Target: bacterial dihydrofolate reductase.

Target sequence: MIQDQLFLVYARAANGTIGKDGGLPWHIPADLKHFKEVTMGKPMIMGRKTFESFPAPLPGRRHIVLSRDSDWQAEGAEHVMSVPEALAAAGGEETAIIGGADVFMLFEPQAKRIELTQIHADYDGDTFMDAPDPERWTEVAREDHQASGDPPAFSFITYERRS

Starting minibinder: MKIRELIDEGRKLLKEVIKKIPKDVTDEEVKEIYFKAREEFVEKIKRLIGEEEFEKKRKHLLEAFKNMFGNMLYFFGLPTPSMKELN

Folding the sequences together gives this model.
């Protein structure tokens, strides 16, 4: 079932890395700005590890946190234990799926859009995602950024699910 | 202790540090906060594993600590110094 309101937002290295040691192995300020812009004012669905990686809930956004542990609670989190429960909590609003890898895989089949940051360099990591599958996803927008000092080159790419 | 457990100690420390950062912090103030936190992290790790073991793991531990700090700043929209300035 496709949910018109769901989109994935993630950054990946050229070799597929999306994380290392419970965080990001890169520092790209433009990507943080982009993440804020695409998520602000919208519910965010995430796993427990992703929520716990933040020092506090991110301002201006609801945190819907998927965890099978019925005893888990955290200030600023709306705890849910299943995909249907997460979607009910989102209430039909435009909703960002922000990770981690398991949460991306759970929601990708229902999402209509992906906001990908493709980083054009390899990074060592322990968590990986493939690029969107061209049989299921069509690139509809792209913004390329040249390397600037520390950050390598990267692109913001919007994909829409093929009909 | 395994390296990931030592990194988790750094994460716990940084979560407390980030909570205290004022919203109007400057780039220079963020750097000062970072270096103070890094000194605290180093001292904690030396107590846990000793100076010789710390020196063997120094590069990995400090790189992870720097990345975690940068990631926390990024997600909060706080000023983020260049990674060179945090070496």
């Amino acid at each position: 079932m496709i949910q018109d309101q769901l989109f994935l937002v993630y950054a990946r290295a050229a070799n597929g890395t999306i994380g290392k040691d419970g965080g990001l192995p890169w520092h790209i300020p433009a990507d943080l700005k982009h993440f804020k812009e695409v998520t602000m004012g919208k519910p965010m669905i995430m796993g427990r590890k992703t929520f716990e990686s933040f020092p506090a809930p991110l301002p201006g956004r609801r945190h819907i946190v998927l965890s099978r542990d019925s005893d888990w609670q955290a200030e600023g989190a709306e705890h849910v234990m299943s995909v249907p429960e997460a979607l009910a909590a989102a209430g039909g609003e435009e909703t960002a799926i922000i990770g981690g890898a398991d949460v991306f895989m759970l929601f990708e089949p229902q999402a209509k859009r992906i906001e990908l940051t493709q980083i054009h360099a390899d990074y060592d990591g322990d968590t990986f995602m493939d690029a969107p599958d061209p049989e299921r996803w069509t690139e509809v927008a792209r913004e390329d950024h040249q390397a600037s000092g520390d950050p390598p080159a990267f692109s913001f790419i919007t994909y829409e699910r093929r009909s | 202790m395994k390296i990931r457990e030592l990194i988790d100690e750094g994460r716990k420390l940084l979560k407390e540090v980030i909570k205290k950062i004022p919203k109007d912090v400057t780039d220079e103030e963020v750097k000062e906060i970072y270096f103070k936190a890094r000194e605290e992290f180093v001292e904690k790790i030396k107590r846990l594993i000793g100076e010789e073991e710390f020196e063997k793991k120094r590069k990995h531990l400090l790189e992870a600590f720097k990345n975690m700090f940068g990631n926390m700043l990024y997600f909060f929209g706080l000023p983020t110094p260049s990674m060179k300035e945090l070496n």

All structures here, and all verdicts on whether binding rises, falls or holds, are computed rather than measured.

## Candidate 1

The Asn67Glu/Tyr74Asn change is predicted to hurt binding severely. In the parent, here the starting design, helix 3 rests Tyr74 against target Pro29 and Leu32, while Asn67 grazes target Leu24, Pro25 and His27. The candidate cannot be placed reliably on the target. Lost aromatic packing may contribute, but the two replacements cannot be separated.

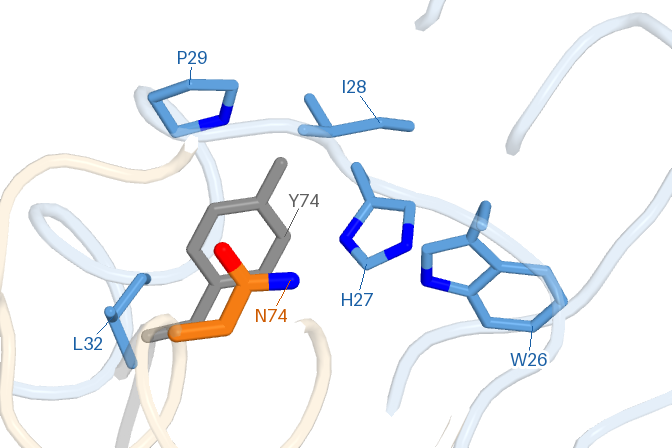
Binder Tyr74Asn, with the old side chain gray, the new one orange, and target residues including His27, Pro29 and Leu32 blue. The close-ups each come from a single predicted structure, whose polar contacts are dashed; only those that persist from model to model count as bonds in the text.

## Candidate 2

Should Ala64Lys be made, recognition of the target is expected to deteriorate. Binder Ala64, in helix 3, has no lasting target contact, and the lysine version yields no dependable complex. A long, charged side chain may be hard to accommodate here.

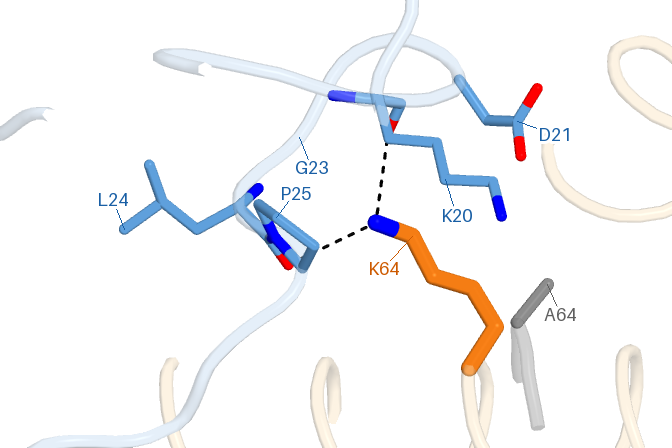
Binder Ala64Lys with target Lys20, Asp21, Leu24 and Pro25.

## Candidate 3

After Tyr74Glu/Phe76Tyr, predicted affinity is about the same. In binder helix 3, Glu74 still meets target Pro29 and Leu32 and adds His27. Binder Tyr76 retains target Pro55, Ala56 and Leu58, reaches Pro59 and hydrogen-bonds to the Ala56 backbone. The added contacts bring no net benefit, and the parent stays.

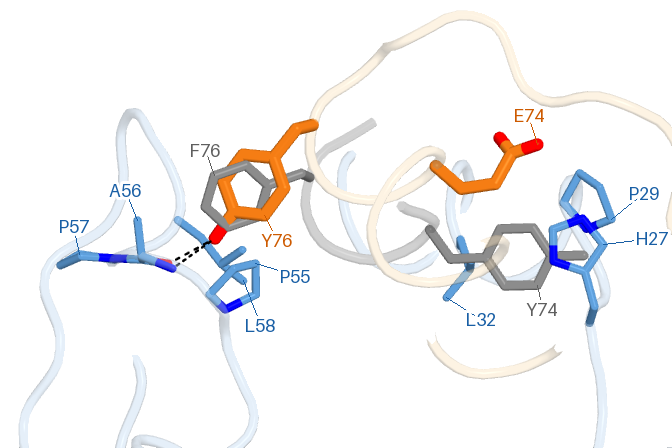
Binder Tyr74Glu/Phe76Tyr with target His27, Pro29, Leu32, Pro55, Ala56 and Leu58.

## Candidate 4

Where Ile18Tyr is made, modelled affinity is preserved. This helix 1 side chain shifts from target Pro55 to neighbouring Ala56, apparently an even trade in packing. The replacement is not kept.

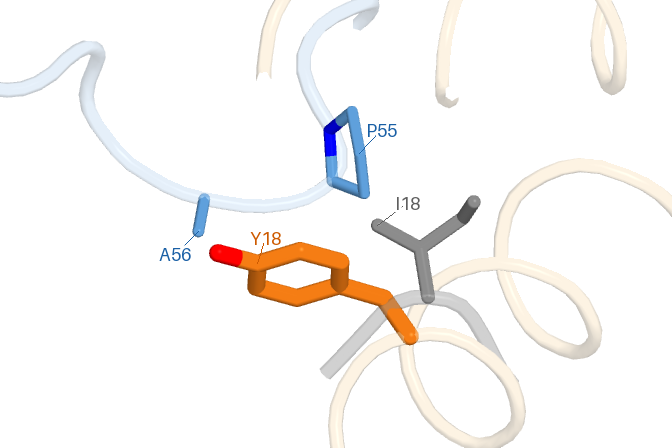
Binder Ile18Tyr with target Pro55 and Ala56.

## Candidate 5

As a result of Met72Val, computed affinity falls. The parent's Met72, in helix 3, lies against target Pro55, whereas the candidate has no convincing bound arrangement. Short, branched valine may be unable to reach the proline ring.

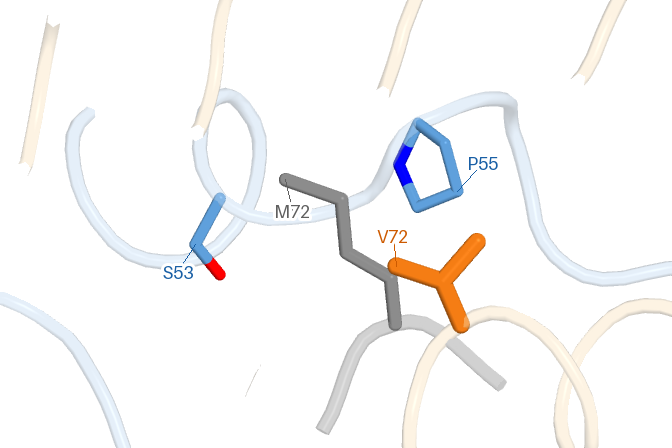
Binder Met72Val with target Ser53 and Pro55.

## Candidate 6

With Met83Asp, the binder is predicted to hold the target more loosely. Met83, in a binder loop, leans on target His27. With aspartate the binding geometry is uncertain, though a short carboxylate is plausibly a poor substitute for methionine's flexible, nonpolar surface.

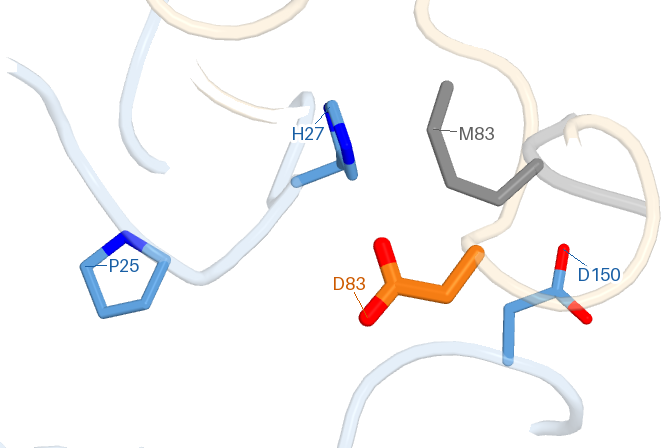
Binder Met83Asp with target Pro25, His27 and Asp150.

## Candidate 7

The Arg4Glu/Asn67Gly change hurts predicted binding, and no reliable complex emerges. In the parent, Arg4 of helix 1 touches target Asp21, and Asn67 skims the target loop around Pro25. Glutamate could repel the aspartate and glycine could loosen helix 3, but neither effect is isolated.

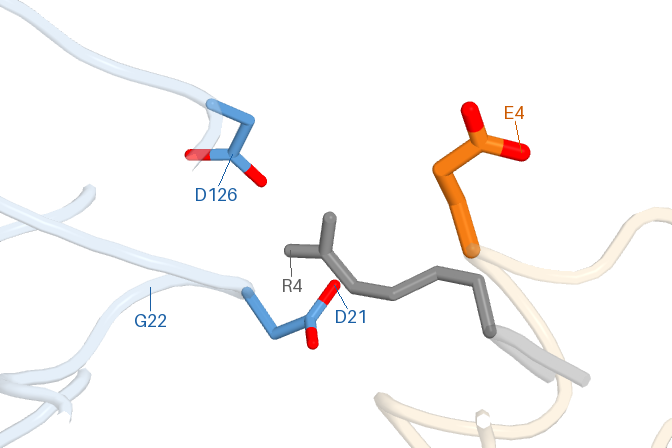
Binder Arg4Glu with target Asp21, Gly22 and Asp126.

## Candidate 8

Should Ile7Asn be made, recognition is predicted to weaken. Ile7, in binder helix 1, sits against target Asp21; asparagine keeps that contact and adds a hydrogen bond. The bond may not repay the cost of stripping water from two polar groups.

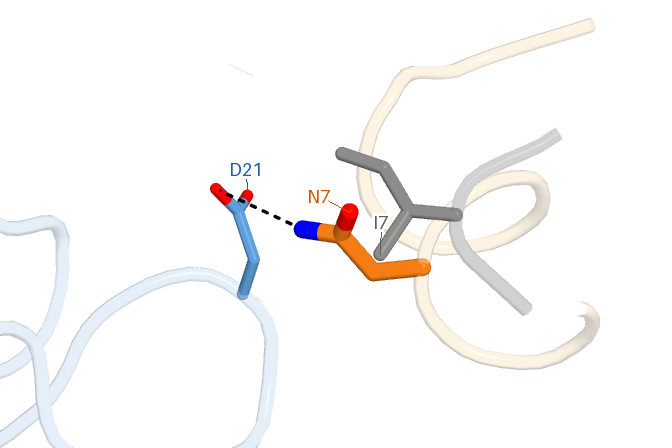
Binder Ile7Asn with target Asp21.

## Candidate 9

After Lys15Phe/Met83Asn, computed affinity is lower. Lys15, in binder helix 1, hydrogen-bonds to the backbone of target Glu52 and touches Pro55. Phenylalanine contacts target Phe54 and Pro55 but cannot donate that bond, a possible cause of the decline. Binder Asn83 keeps the contact with target His27, while binder Phe75 exchanges target Phe35 for Pro55.

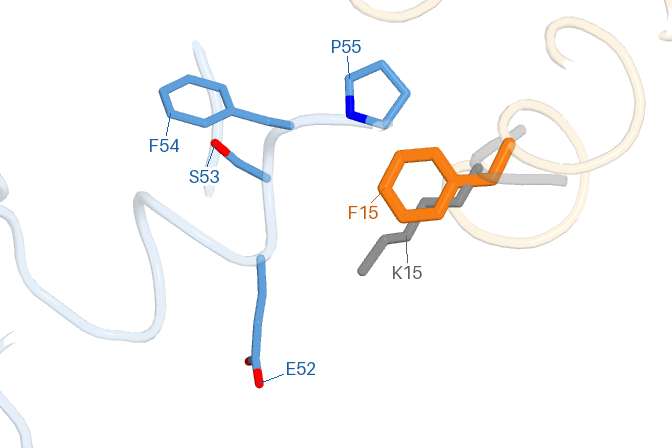
Binder Lys15Phe with target Glu52, Phe54 and Pro55.

## Candidate 10

Where Arg4Tyr/Phe75Trp is made, predicted affinity holds steady. Binder position 4 loses its contact with target Asp21. In helix 3, Trp75 occupies phenylalanine's hydrophobic site among target Leu32, Phe35, Phe54 and Leu58, and adds Pro55. Binder Tyr74 gains a hydrogen bond to the target Leu32 backbone, and binder Thr80 meets target His27. The site seems to accept a larger ring, but the parent is retained.

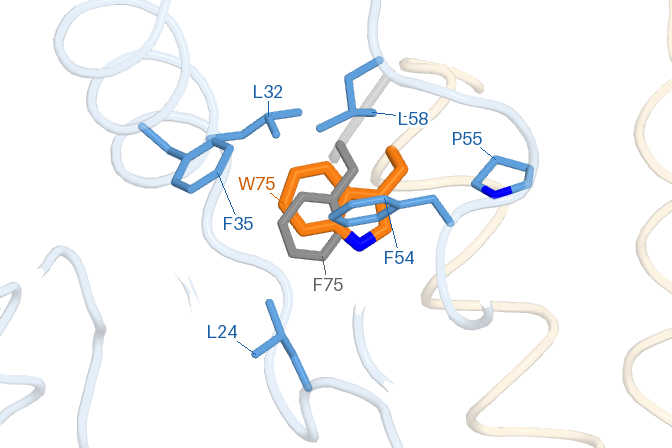
Binder Phe75Trp with target Leu32, Phe35, Phe54, Pro55 and Leu58.

## Candidate 11

The Phe76Met change greatly helps predicted binding. In helix 3, methionine keeps phenylalanine's contacts with target Pro55 and Ala56 and gives up Leu58. Contacts alone do not explain the gain; perhaps a flexible side chain lets the helix settle better than a rigid ring does. This candidate becomes the parent.

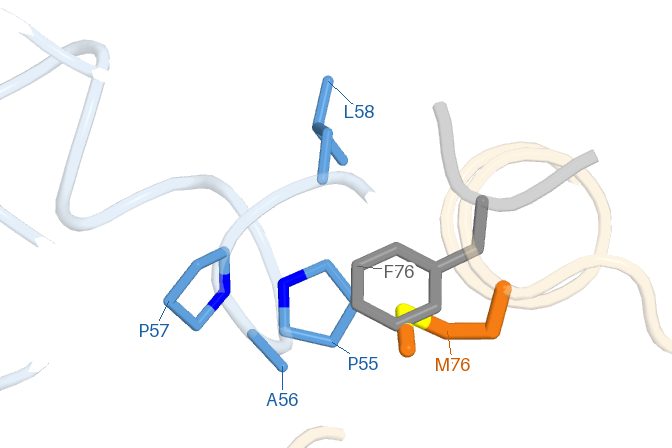
Binder Phe76Met with target Pro55, Ala56 and Leu58.

## Candidate 12

Should Arg4Glu/Asn71Gln be made, recognition is expected to deteriorate sharply. In the new parent, Arg4 forms a salt bridge with target Asp126, although it also lies near the like-charged Lys49. Binder Glu4 makes no persistent contact. Asn71, in binder helix 3, hydrogen-bonds to target His27 and the Trp26 backbone, whereas the longer glutamine turns to target Leu24 and bonds to its backbone.

Binder Asn67 also loses its packing against target Trp26, while binder Tyr74 gains a bond to the target Leu32 backbone. Either replacement could be costly, since both break polar pairings.

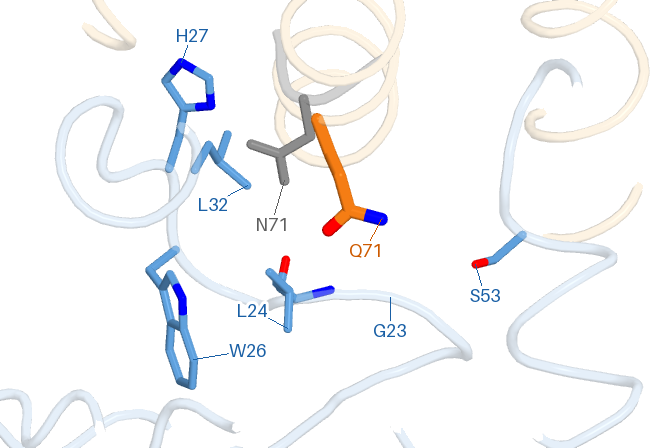
Binder Asn71Gln with target Leu24, Trp26 and His27.

## Candidate 13

After Ile7Met/Lys15Arg, modelled affinity is much lower. Binder Met7 still touches target Asp21. Binder Arg15 keeps lysine's contacts with target Glu52 and Pro55 and adds a hydrogen bond to the Phe54 backbone. Binder Arg4 and Arg11 also reach target Gly22. These contacts do not account for the drop.

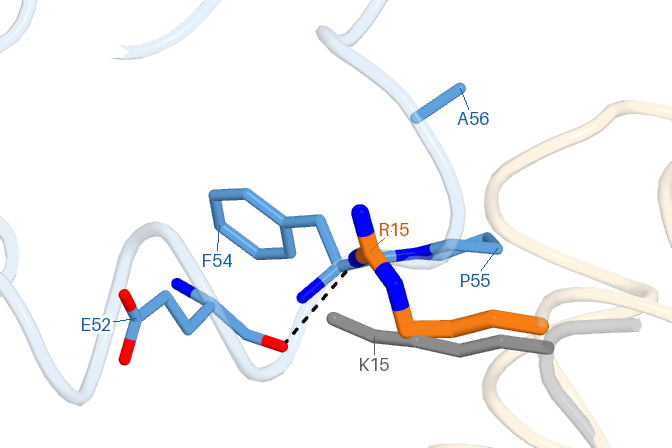
Binder Lys15Arg with target Glu52, Phe54 and Pro55.

## Candidate 14

Where Ile7Val/Asn67Ile is made, predicted affinity climbs steeply. The binder's smaller Val7 maintains contact with target Asp21. The parent's Asn67 hydrogen-bonds to the target Pro25 backbone and touches Trp26; isoleucine gives up the bond and nestles against both residues. Nonpolar packing may suit this spot, though either replacement could drive the gain. Both join Met76 in the new parent.

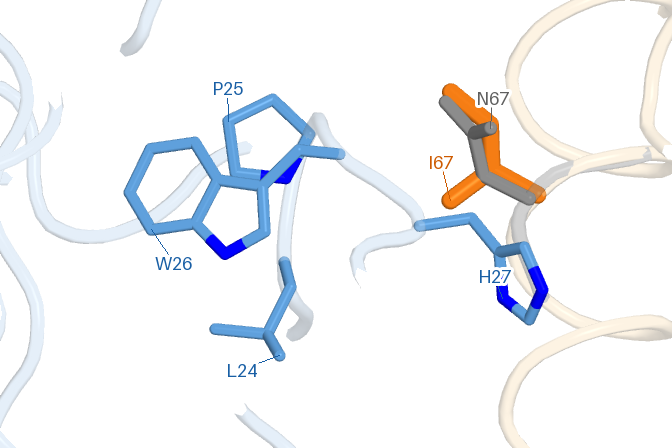
Binder Asn67Ile with target Leu24, Pro25, Trp26 and His27.

## Candidate 15

As a result of Asn71Arg/Met72Leu, much computed affinity is lost. Binder Arg71 only brushes the target, forfeiting asparagine's hydrogen bonds to target Trp26 and His27, while binder Leu72 still meets target Pro55. Binder Tyr74 stops packing against target Pro29 and Lys33, and binder Phe75 leaves target Leu32. New bonds from binder Lys15 and Tyr74 to the target backbone apparently do not compensate.

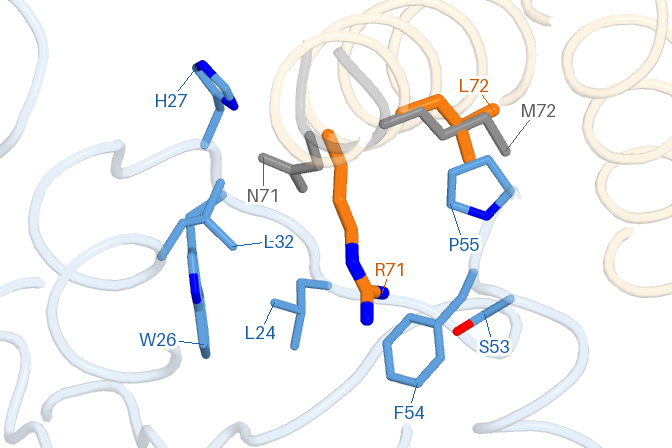
Binder Asn71Arg/Met72Leu with target Trp26, His27, Phe54 and Pro55.

## Candidate 16

With Arg11Asn/Lys15Tyr, the binder is predicted to attach far more loosely. In helix 1, Arg11 and Lys15 donate hydrogen bonds to the backbone of target Asp21 and Glu52, respectively. Asparagine scarcely reaches target Asp21, and tyrosine lies against target Ser53 and Pro55 without a bond. Losing these anchors is a likely explanation.

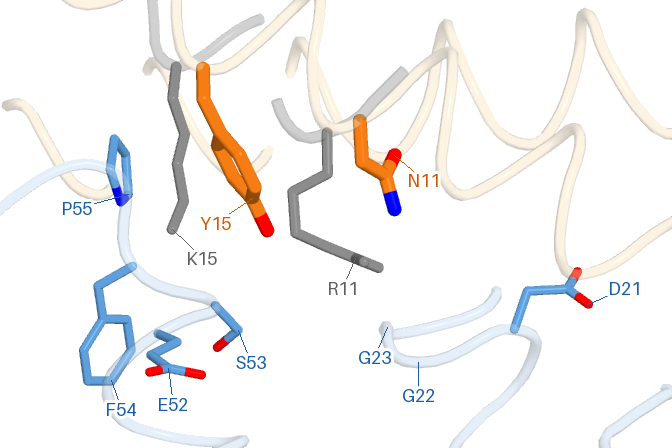
Binder Arg11Asn/Lys15Tyr with target Asp21, Glu52, Ser53 and Pro55.

## Candidate 17

The Ile67Val/Asn71His change badly hurts modelled binding. Binder Val67 only skims target Pro25 and Trp26, where isoleucine packs. Binder His71 keeps the bond to the target Trp26 backbone and touches Leu24, His27 and Leu32, but no longer hydrogen-bonds to His27. Binder Tyr74 trades target Pro29 for a bond to the Lys33 backbone. Thinner packing, the missing bond or both may be responsible.

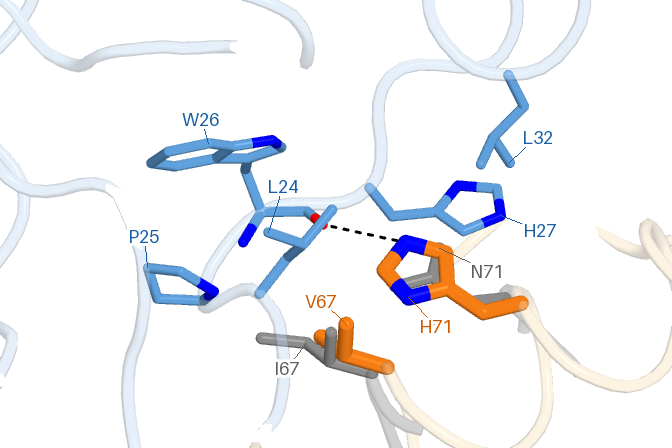
Binder Ile67Val/Asn71His with target Pro25, Trp26, His27 and Leu32.

## Candidate 18

Should Lys2Ser be made, recognition is expected to continue essentially unaltered. Neither side chain engages the target steadily from this loop at the binder's N-terminus, and the parent stays.

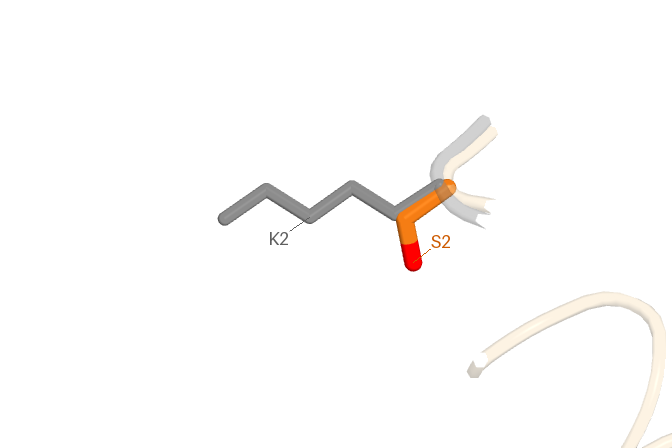
Binder Lys2Ser, with no target residue near enough to draw.

## Overall best design

Candidate 14 is the best of the series. It carries Ile7Val/Asn67Ile/Phe76Met and is predicted to bind far better than the start, with a confidently modelled interface.

Final sequence: MKIRELVDEGRKLLKEVIKKIPKDVTDEEVKEIYFKAREEFVEKIKRLIGEEEFEKKRKHLLEAFKIMFGNMLYFMGLPTPSMKELN

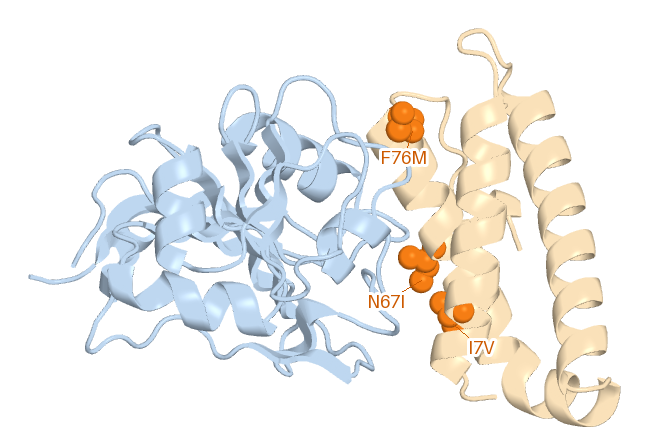
The final complex, with the target pale blue, the binder pale orange and side chains that differ from the start as orange spheres.

## What this target wants

The predictions favor a largely hydrophobic face on binder helix 3. An aromatic residue at 75 fills the site lined by target Leu32, Phe35, Phe54 and Leu58, and methionines at 72 and 76 cover target Pro55. Met76 is the only improvement shown in isolation. Binder Ile67, against target Pro25 and Trp26, is favored together with binder Val7 beside target Asp21.

The favored polar contacts mostly address the target's backbone: binder Arg11 to target Asp21, binder Lys15 to target Glu52, and binder Asn71 to target Trp26, with a further bond to His27. Every candidate that alters one of these binder residues fares worse, although each carries a second replacement.

The predictions argue against lysine at binder position 64, valine at 72, aspartate at 83 and asparagine at 7. Binder positions 2 and 18 tolerate the replacements tried. Extra hydrogen bonds or larger side chains do not in themselves raise predicted affinity; the fit of each side chain appears to matter more.